Mutations in a nanobody against the single-stranded DNA-binding protein of Agrobacterium fabrum

Target, SSB domain: VNKVILIGNVGADPEIRRTQDGRPIANLRIATSETWRDRNSGERKEKTEWHTVVVFNEGLCKVVEQYVKKGAKLYIEGQLQTRKWQDQTGNDRYSTEIVLQGFNSTL

Starting nanobody (both chains numbered sequentially): QVQLQESGGGLVQAGGSLRLSCAASGSIESAYLLDWDRQAPGKQRELVATIYYFDYTEYADSVKGRFTISRDNAKNTVYLQMNSLKPEDTAVYYCNARFLDEDYDFKSYWGQGTQVTVSS

Predicted structure:
Amino acid sequence: VNKVILIGNVGADPEIRRTQDGRPIANLRIATSETWRDRNSGERKEKTEWHTVVVFNEGLCKVVEQYVKKGAKLYIEGQLQTRKWQDQTGNDRYSTEIVLQGFNSTL
Amino acid sequence: QVQLQESGGGLVQAGGSLRLSCAASGSIESAYLLDWDRQAPGKQRELVATIYYFDYTEYADSVKGRFTISRDNAKNTVYLQMNSLKPEDTAVYYCNARFLDEDYDFKSYWGQGTQVTVSS
């Protein structure tokens, strides 16, 4: 089973790009945070993890464009996918994304 | 800087099949999107088929059930299997590879095209 569930906050206004034929692709940066109390100091501590969420579903892209702004709290369900790409110097790089595509995805 | 070269086009009778190939000079495994487009004389270029980096495929309504896009990353090659060809499928077919870097800036590379002619 490949299913990811996140509840978190959008870190920047979503970027929506269109392919040459007009298909939308939305990119979201979602922060999830954990808090705990430091055993030694008694102070609250926080750890934030950033996740890249990519939306290929046209209907969901419309929702993102219309309603999602920096700071929005979202519940999402998607699939974990890792893509290989090359940087400007020709080195292989890997990016892990949560992909929202089709009916198996929720925003 | 990826160079793409299509092949496999030609003349075929209606109802026939062709398999187009698009050979890349670099790795297509890292391509975000791989497309086949076509352009008939006097018409605008139209999207025929797409395969995403996670192997999901999409097709134009006019070719669904007849055409299949696929890829072979080891050979750096994208394929379009065209079955049950019709005269309206006559066009120059182009492959396109689209790449994203970490900043999500698209870089797009097009092939030179291969002619497909379907006679009645």

Every structure and binding outcome here is a computed prediction, and none has been measured.

1. The first candidate carries Y53H in the binder's CDR2. The starting design has no reliable pose, so Tyr53 has no assignable contacts. Predicted affinity following Y53H turns out lower. The variant also lacks a convincing pose, so contacts cannot explain the decline, and the mutation is dropped.

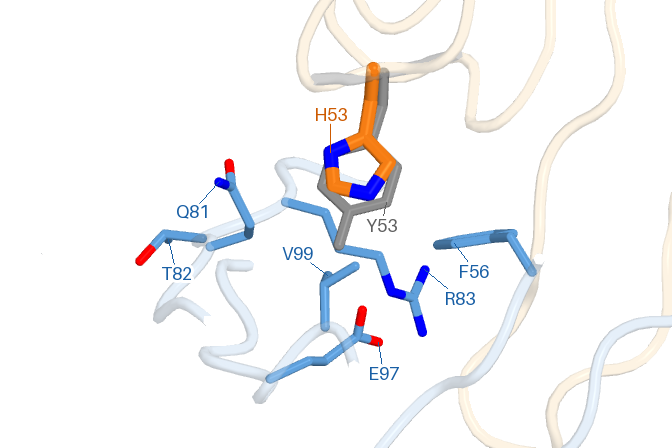
Y53H near target Gln81, Arg83 and Glu97, with the old side chain gray, the new one orange and target residues blue. Here and below, any dashes link polar atoms that lie close in one sampled model; some don't hold up in repeat predictions, and the text doesn't count them.

2. L100A shortens a CDR3 leucine whose contacts are likewise undefined. The takeaway is that predicted binding improves. The complex now has a confident pose, with a backbone hydrogen bond between binder Ala100 and target Arg83. The longer leucine may have hindered the loop's approach to that strand. This becomes the best design so far.

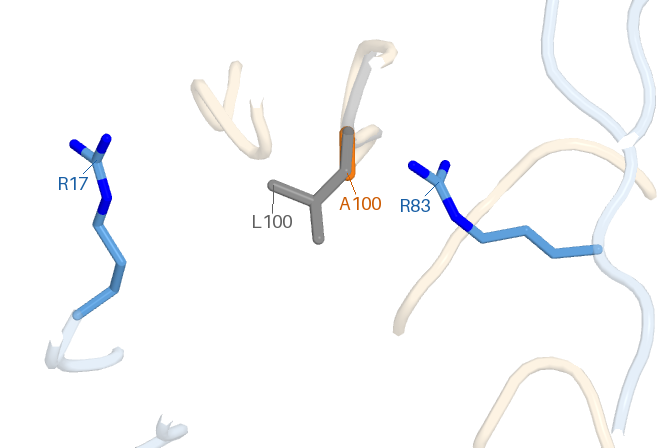
L100A with target Arg17 and Arg83.

3. E29D shortens a CDR1 glutamate that rests against target Lys84 and forms a salt bridge with it. In the model, E29D renders the binder no more or less sticky. Aspartate keeps the salt bridge but loses the packing, and binder Arg98 leaves target Thr19. These contacts appear to matter little, and Glu29 stays.

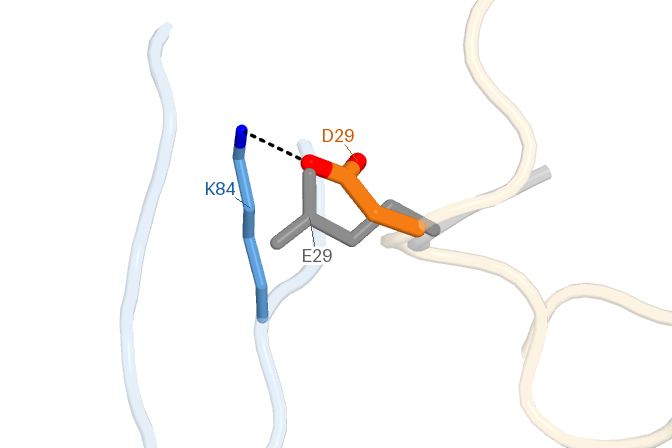
E29D beside target Lys84.

4. Y52K/Y53K replaces two CDR2 tyrosines. Tyr52 lies against target Phe56, while Tyr53 contacts target Gln81 and Arg83 and hydrogen-bonds to Glu97. The pair is expected to lower affinity sharply. No reliable pose remains. Two rings give way to positive charges near target arginines, a plausible penalty, although the effects cannot be separated. Both tyrosines are kept.

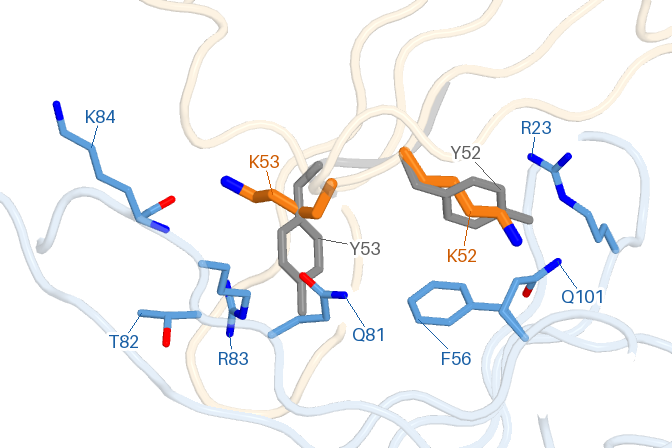
Y52K/Y53K laid onto the earlier design's pose, with target Arg23, Phe56, Gln81 and Arg83.

5. Y52I changes only the tyrosine that meets target Phe56. Computed affinity following Y52I turns out lower, and the pose becomes uncertain. Isoleucine is hydrophobic but branched and shorter, which suggests that this site needs the reach or flat face of a ring. The mutation is discarded.

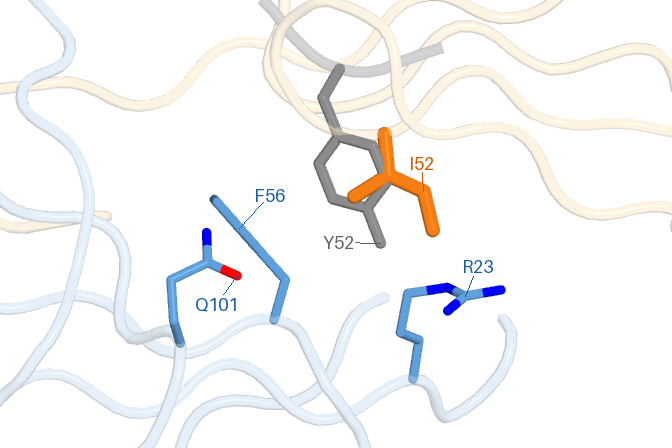
Y52I with target Arg23, Phe56 and Gln101.

6. F54Y adds a hydroxyl to a CDR2 ring that touches target Phe56, Gln81, Val99 and Gln101. Here, predicted binding holds steady. Tyr54 keeps the first three contacts and hydrogen-bonds to Gln101. Binder Tyr53 also gains contact with target Thr82, and binder Tyr104 a hydrogen bond to target Asn27. New hydrogen bonds may merely replace those made with water. Phe54 is retained.

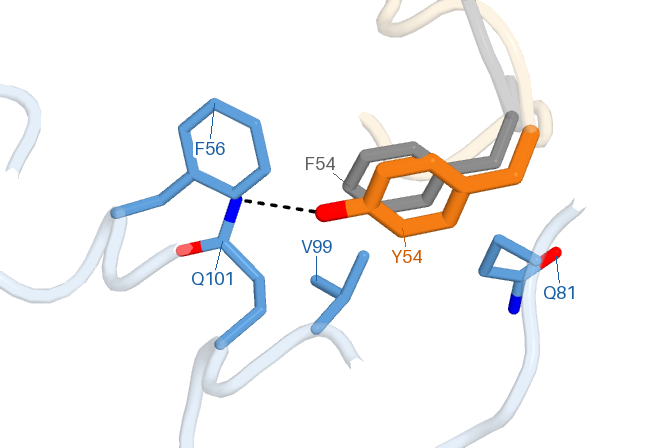
F54Y among target Phe56, Gln81, Val99 and Gln101.

7. A100V enlarges the CDR3 residue whose backbone bonds to target Arg83. The modelled binder is about as sticky as before. The bond persists, and binder Ser30 adds one to the backbone of target Lys84. The position seems to accommodate a compact branched side chain, though less readily the longer leucine. Ala100 stays.

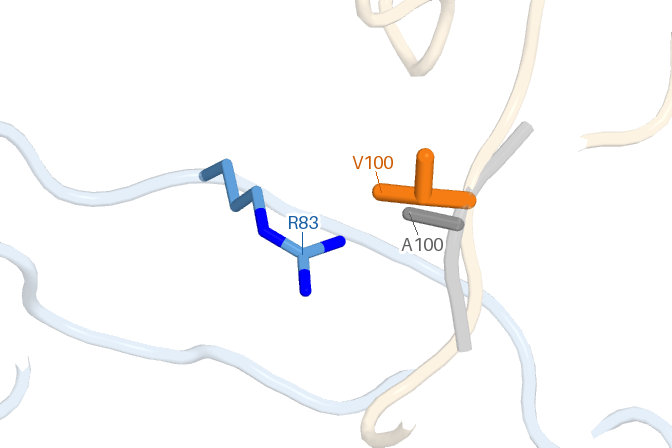
A100V beside target Arg83.

8. Y53S removes the CDR2 ring that lies on target Gln81 and Arg83 and bonds to Glu97. Y53S is expected to lower affinity greatly. The model no longer settles on a pose. Serine has a hydroxyl, but probably can neither reach Glu97 nor cover the neighboring strand. Together with the histidine result, this argues for keeping tyrosine.

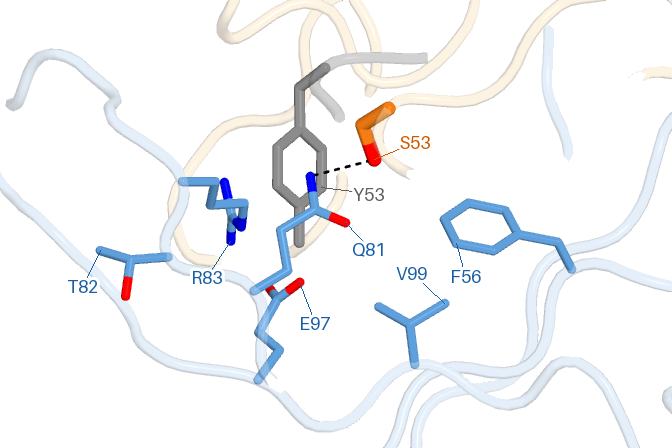
Y53S with target Gln81, Arg83 and Glu97.

9. E29Y puts a neutral ring in place of the glutamate paired with target Lys84. Predicted affinity turns out essentially unchanged. Tyr29 rests on Lys84 without a salt bridge. Elsewhere, binder Arg98 gains a hydrogen bond to target Thr19 and a salt bridge to Asp21, while binder Phe106 leaves target Arg17. The charge at position 29 appears dispensable, but the mutation is not adopted.

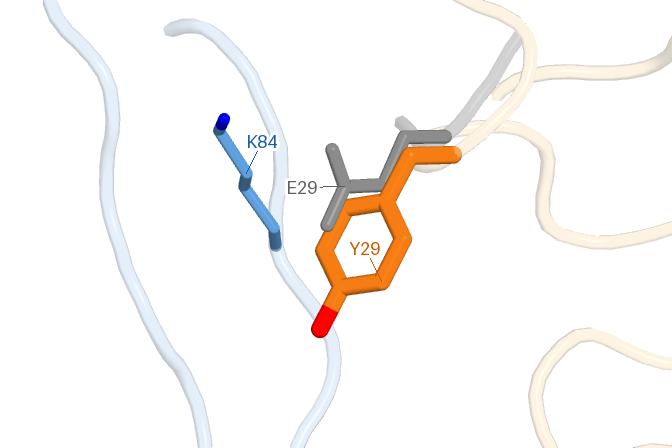
E29Y beside target Lys84.

10. D35S/Y104S alters two loops. Asp35 in CDR1 forms a salt bridge with target Arg23. Tyr104 in CDR3 covers target Asn27, Thr52, Val54, Arg83 and Glu97, and hydrogen-bonds to the last. The upshot is that predicted binding deteriorates severely. The pose is no longer dependable. Loss of the charge pair, the broad ring contact or both could be responsible, and neither mutation is kept.

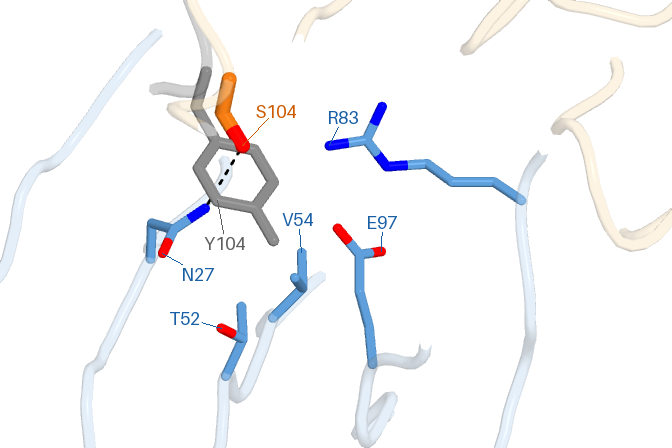
Y104S with target Asn27, Thr52, Val54, Arg83 and Glu97.

11. T50Q lengthens a CDR2 threonine that touches and hydrogen-bonds to target Arg23. In the prediction, T50Q leaves the binder similarly sticky. Glutamine preserves the bond but not the packing. Binder Arg98 loses contact with target Thr19, and binder Tyr104 stops packing against target Thr52 and Glu97. Either polar side chain seems adequate beside Arg23, and Thr50 remains.

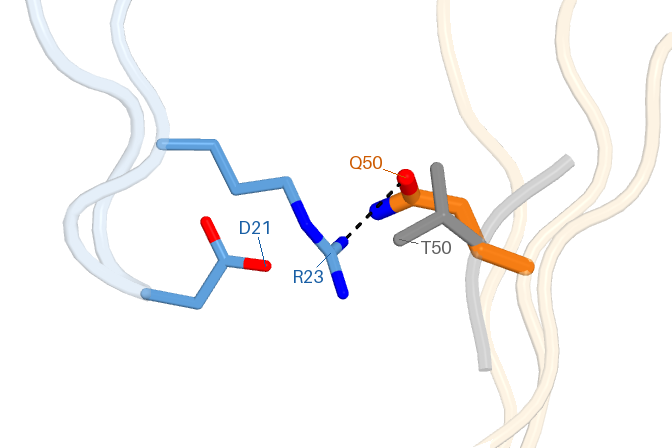
T50Q near target Asp21 and Arg23.

12. Y56F/D101K removes the hydroxyl from a CDR2 ring touching target Gln101, and reverses the charge of a CDR3 residue with a backbone bond to target Arg83. The pair is expected to leave affinity intact. Both contacts survive, Lys101 reaches target Trp85, and binder Phe106 leaves target Arg17. The tolerance is plausible because neither original contact needs the group removed. Neither mutation is carried forward.

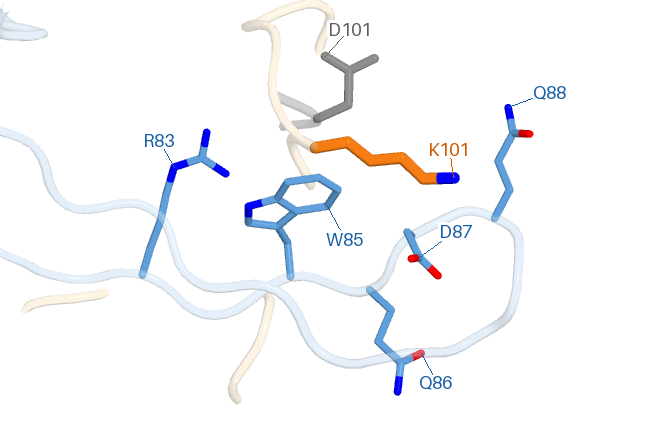
D101K with target Arg83, Trp85 and Asp87.

13. Y32Q/Y104E replaces two tyrosines that hydrogen-bond to target Glu97. Tyr32 in CDR1 also lies on target Phe56 and Arg83, while Tyr104 spans the patch around target Val54. Computed affinity turns out far lower. No credible pose is found. Two rings are lost and an acid is introduced where it could repel Glu97, but their separate costs are unknown. The tyrosines stay.

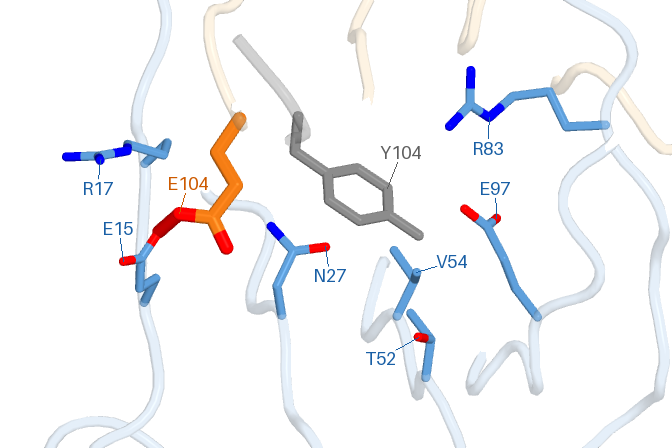
Y104E with target Asn27, Val54, Arg83 and Glu97.

14. R98N substitutes a short, neutral amide for a CDR3 arginine resting on target Thr19. The takeaway is that modelled binding improves. Asn98 only grazes target Arg23, but binder Tyr32 now meets target Ile25 and binder Leu47 meets Arg23. Binder Asp35 moves near the like-charged target Asp21, and Tyr104, Phe106 and Trp110 lose packing against target Glu97, Arg17 and Gln20, respectively. Removing a bulky cation near Arg23 may let the surfaces settle together. This is now the best design so far.

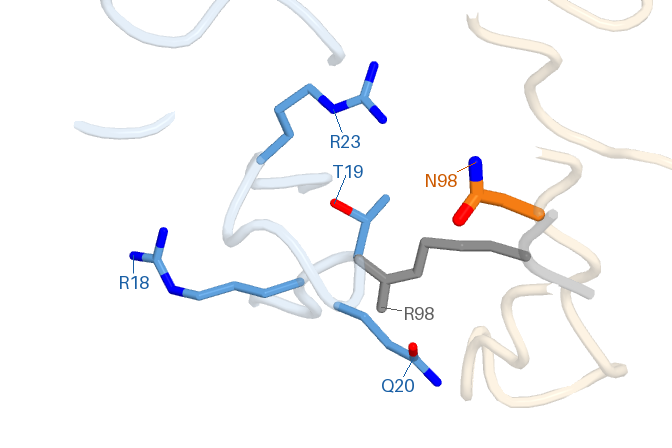
R98N with target Thr19, Gln20 and Arg23.

15. L33G/S108D changes a CDR1 leucine touching target Thr19 and a CDR3 serine touching target Gln20. In the model, the pair renders the binder stickier. Gly33 makes only a glancing contact with Arg23. Asp108 lies against Thr19 and Gln20 and hydrogen-bonds to the Gln20 backbone, despite the nearby negative charge of Asp21.

Binder Asp37 gains contact with target Asp21, and binder Thr50 and Tyr52 pack against Arg23, although Thr50 loses its hydrogen bond. Binder Glu29 and Tyr53 stop packing against target Lys84 and Thr82, respectively. Glycine may make room for the target loop while aspartate secures it, but neither can be credited alone. Both enter the best design so far.

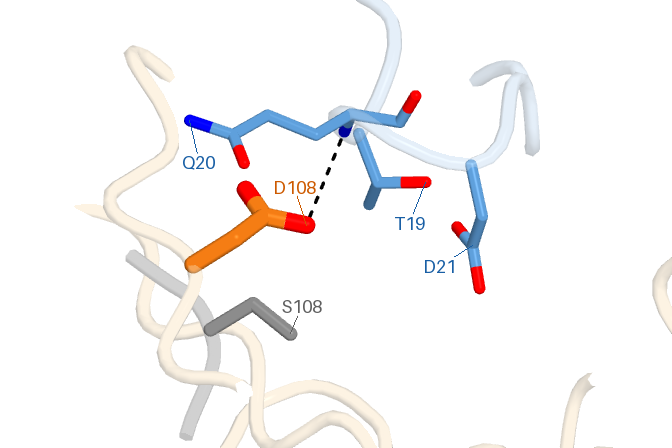
S108D beside target Thr19, Gln20 and Asp21.

16. G33Y/Y53L places a ring at the glycine that skims target Arg23, and replaces the tyrosine that contacts target Gln81, Arg83 and Glu97. The pair is expected to lower affinity drastically. The pose becomes unreliable. Leucine cannot hydrogen-bond to Glu97, and its effect may echo the earlier losses at position 53. Tyr33 may also crowd the target loop. Both are discarded.

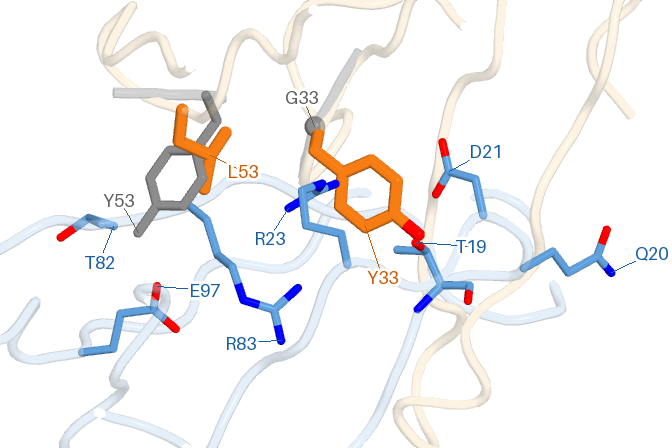
G33Y/Y53L laid onto the earlier design's pose, with target Thr19, Arg23, Arg83 and Glu97.

17. D55G/F99Y changes a CDR2 and a CDR3 residue, neither in lasting contact with the target. Predicted affinity turns out about the same. The new residues make no persistent contact either, which probably explains the indifference. Neither is adopted.

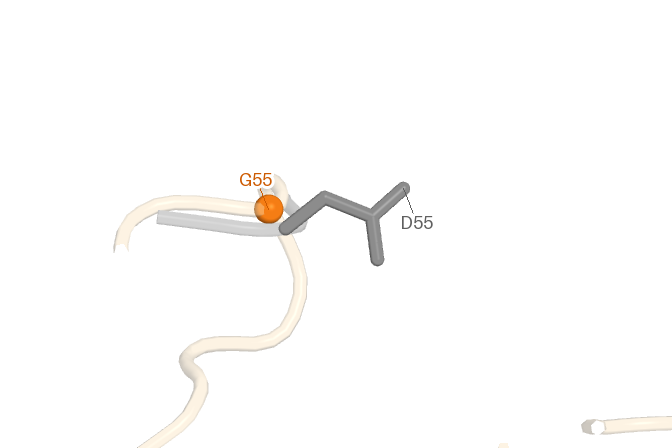
D55G, with no target residue close enough to be drawn.

The best design overall is candidate 15, which combines L33G/R98N/L100A/S108D. It has a confidently modelled interface and is predicted to bind far better than the start.

Final sequence: QVQLQESGGGLVQAGGSLRLSCAASGSIESAYGLDWDRQAPGKQRELVATIYYFDYTEYADSVKGRFTISRDNAKNTVYLQMNSLKPEDTAVYYCNANFADEDYDFKDYWGQGTQVTVSS

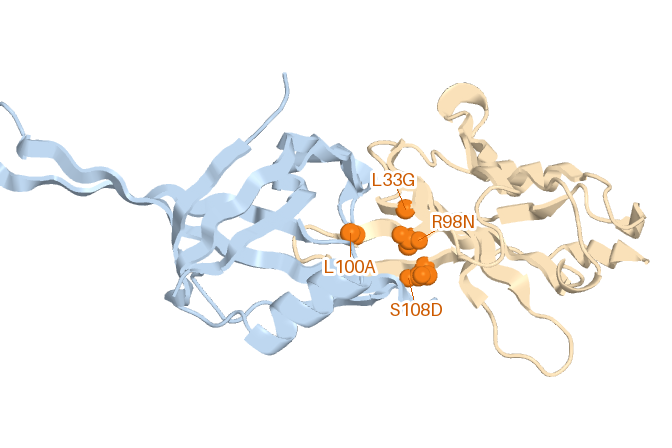
The final complex, with the target pale blue, the binder pale orange and side chains that differ from the start as orange spheres.

The predictions favor aromatic side chains across the target's strands. Binder Tyr32, Tyr53 and Tyr104 each lie against target Arg83 and hydrogen-bond to Glu97, while binder Tyr32, Tyr52 and Phe54 surround target Phe56. The evidence is most direct for Tyr52 and Tyr53, since Tyr32 and Tyr104 are changed only alongside other mutations. Position 54 accepts phenylalanine or tyrosine. In CDR3, positions 100 and 101 hold Arg83 through their backbones, and position 100 favors a compact alanine or valine.

Around the target's Thr19 to Arg23 segment, the models favor neutral Asn98, which touches Thr19 and bonds to Arg23 in the final complex, and the combination of Gly33 and Asp108. Binder Asp35 supplies a salt bridge to Arg23, while Phe106 and Trp110 cover the stretch from target Arg17 to Asp21. Binder positions 29, 50, 55, 56, 99 and 101 tolerate the substitutions tried. The changes to avoid, on these predictions, are replacing the central tyrosines with small, aliphatic or charged residues, and restoring arginine at position 98 or leucine at position 100.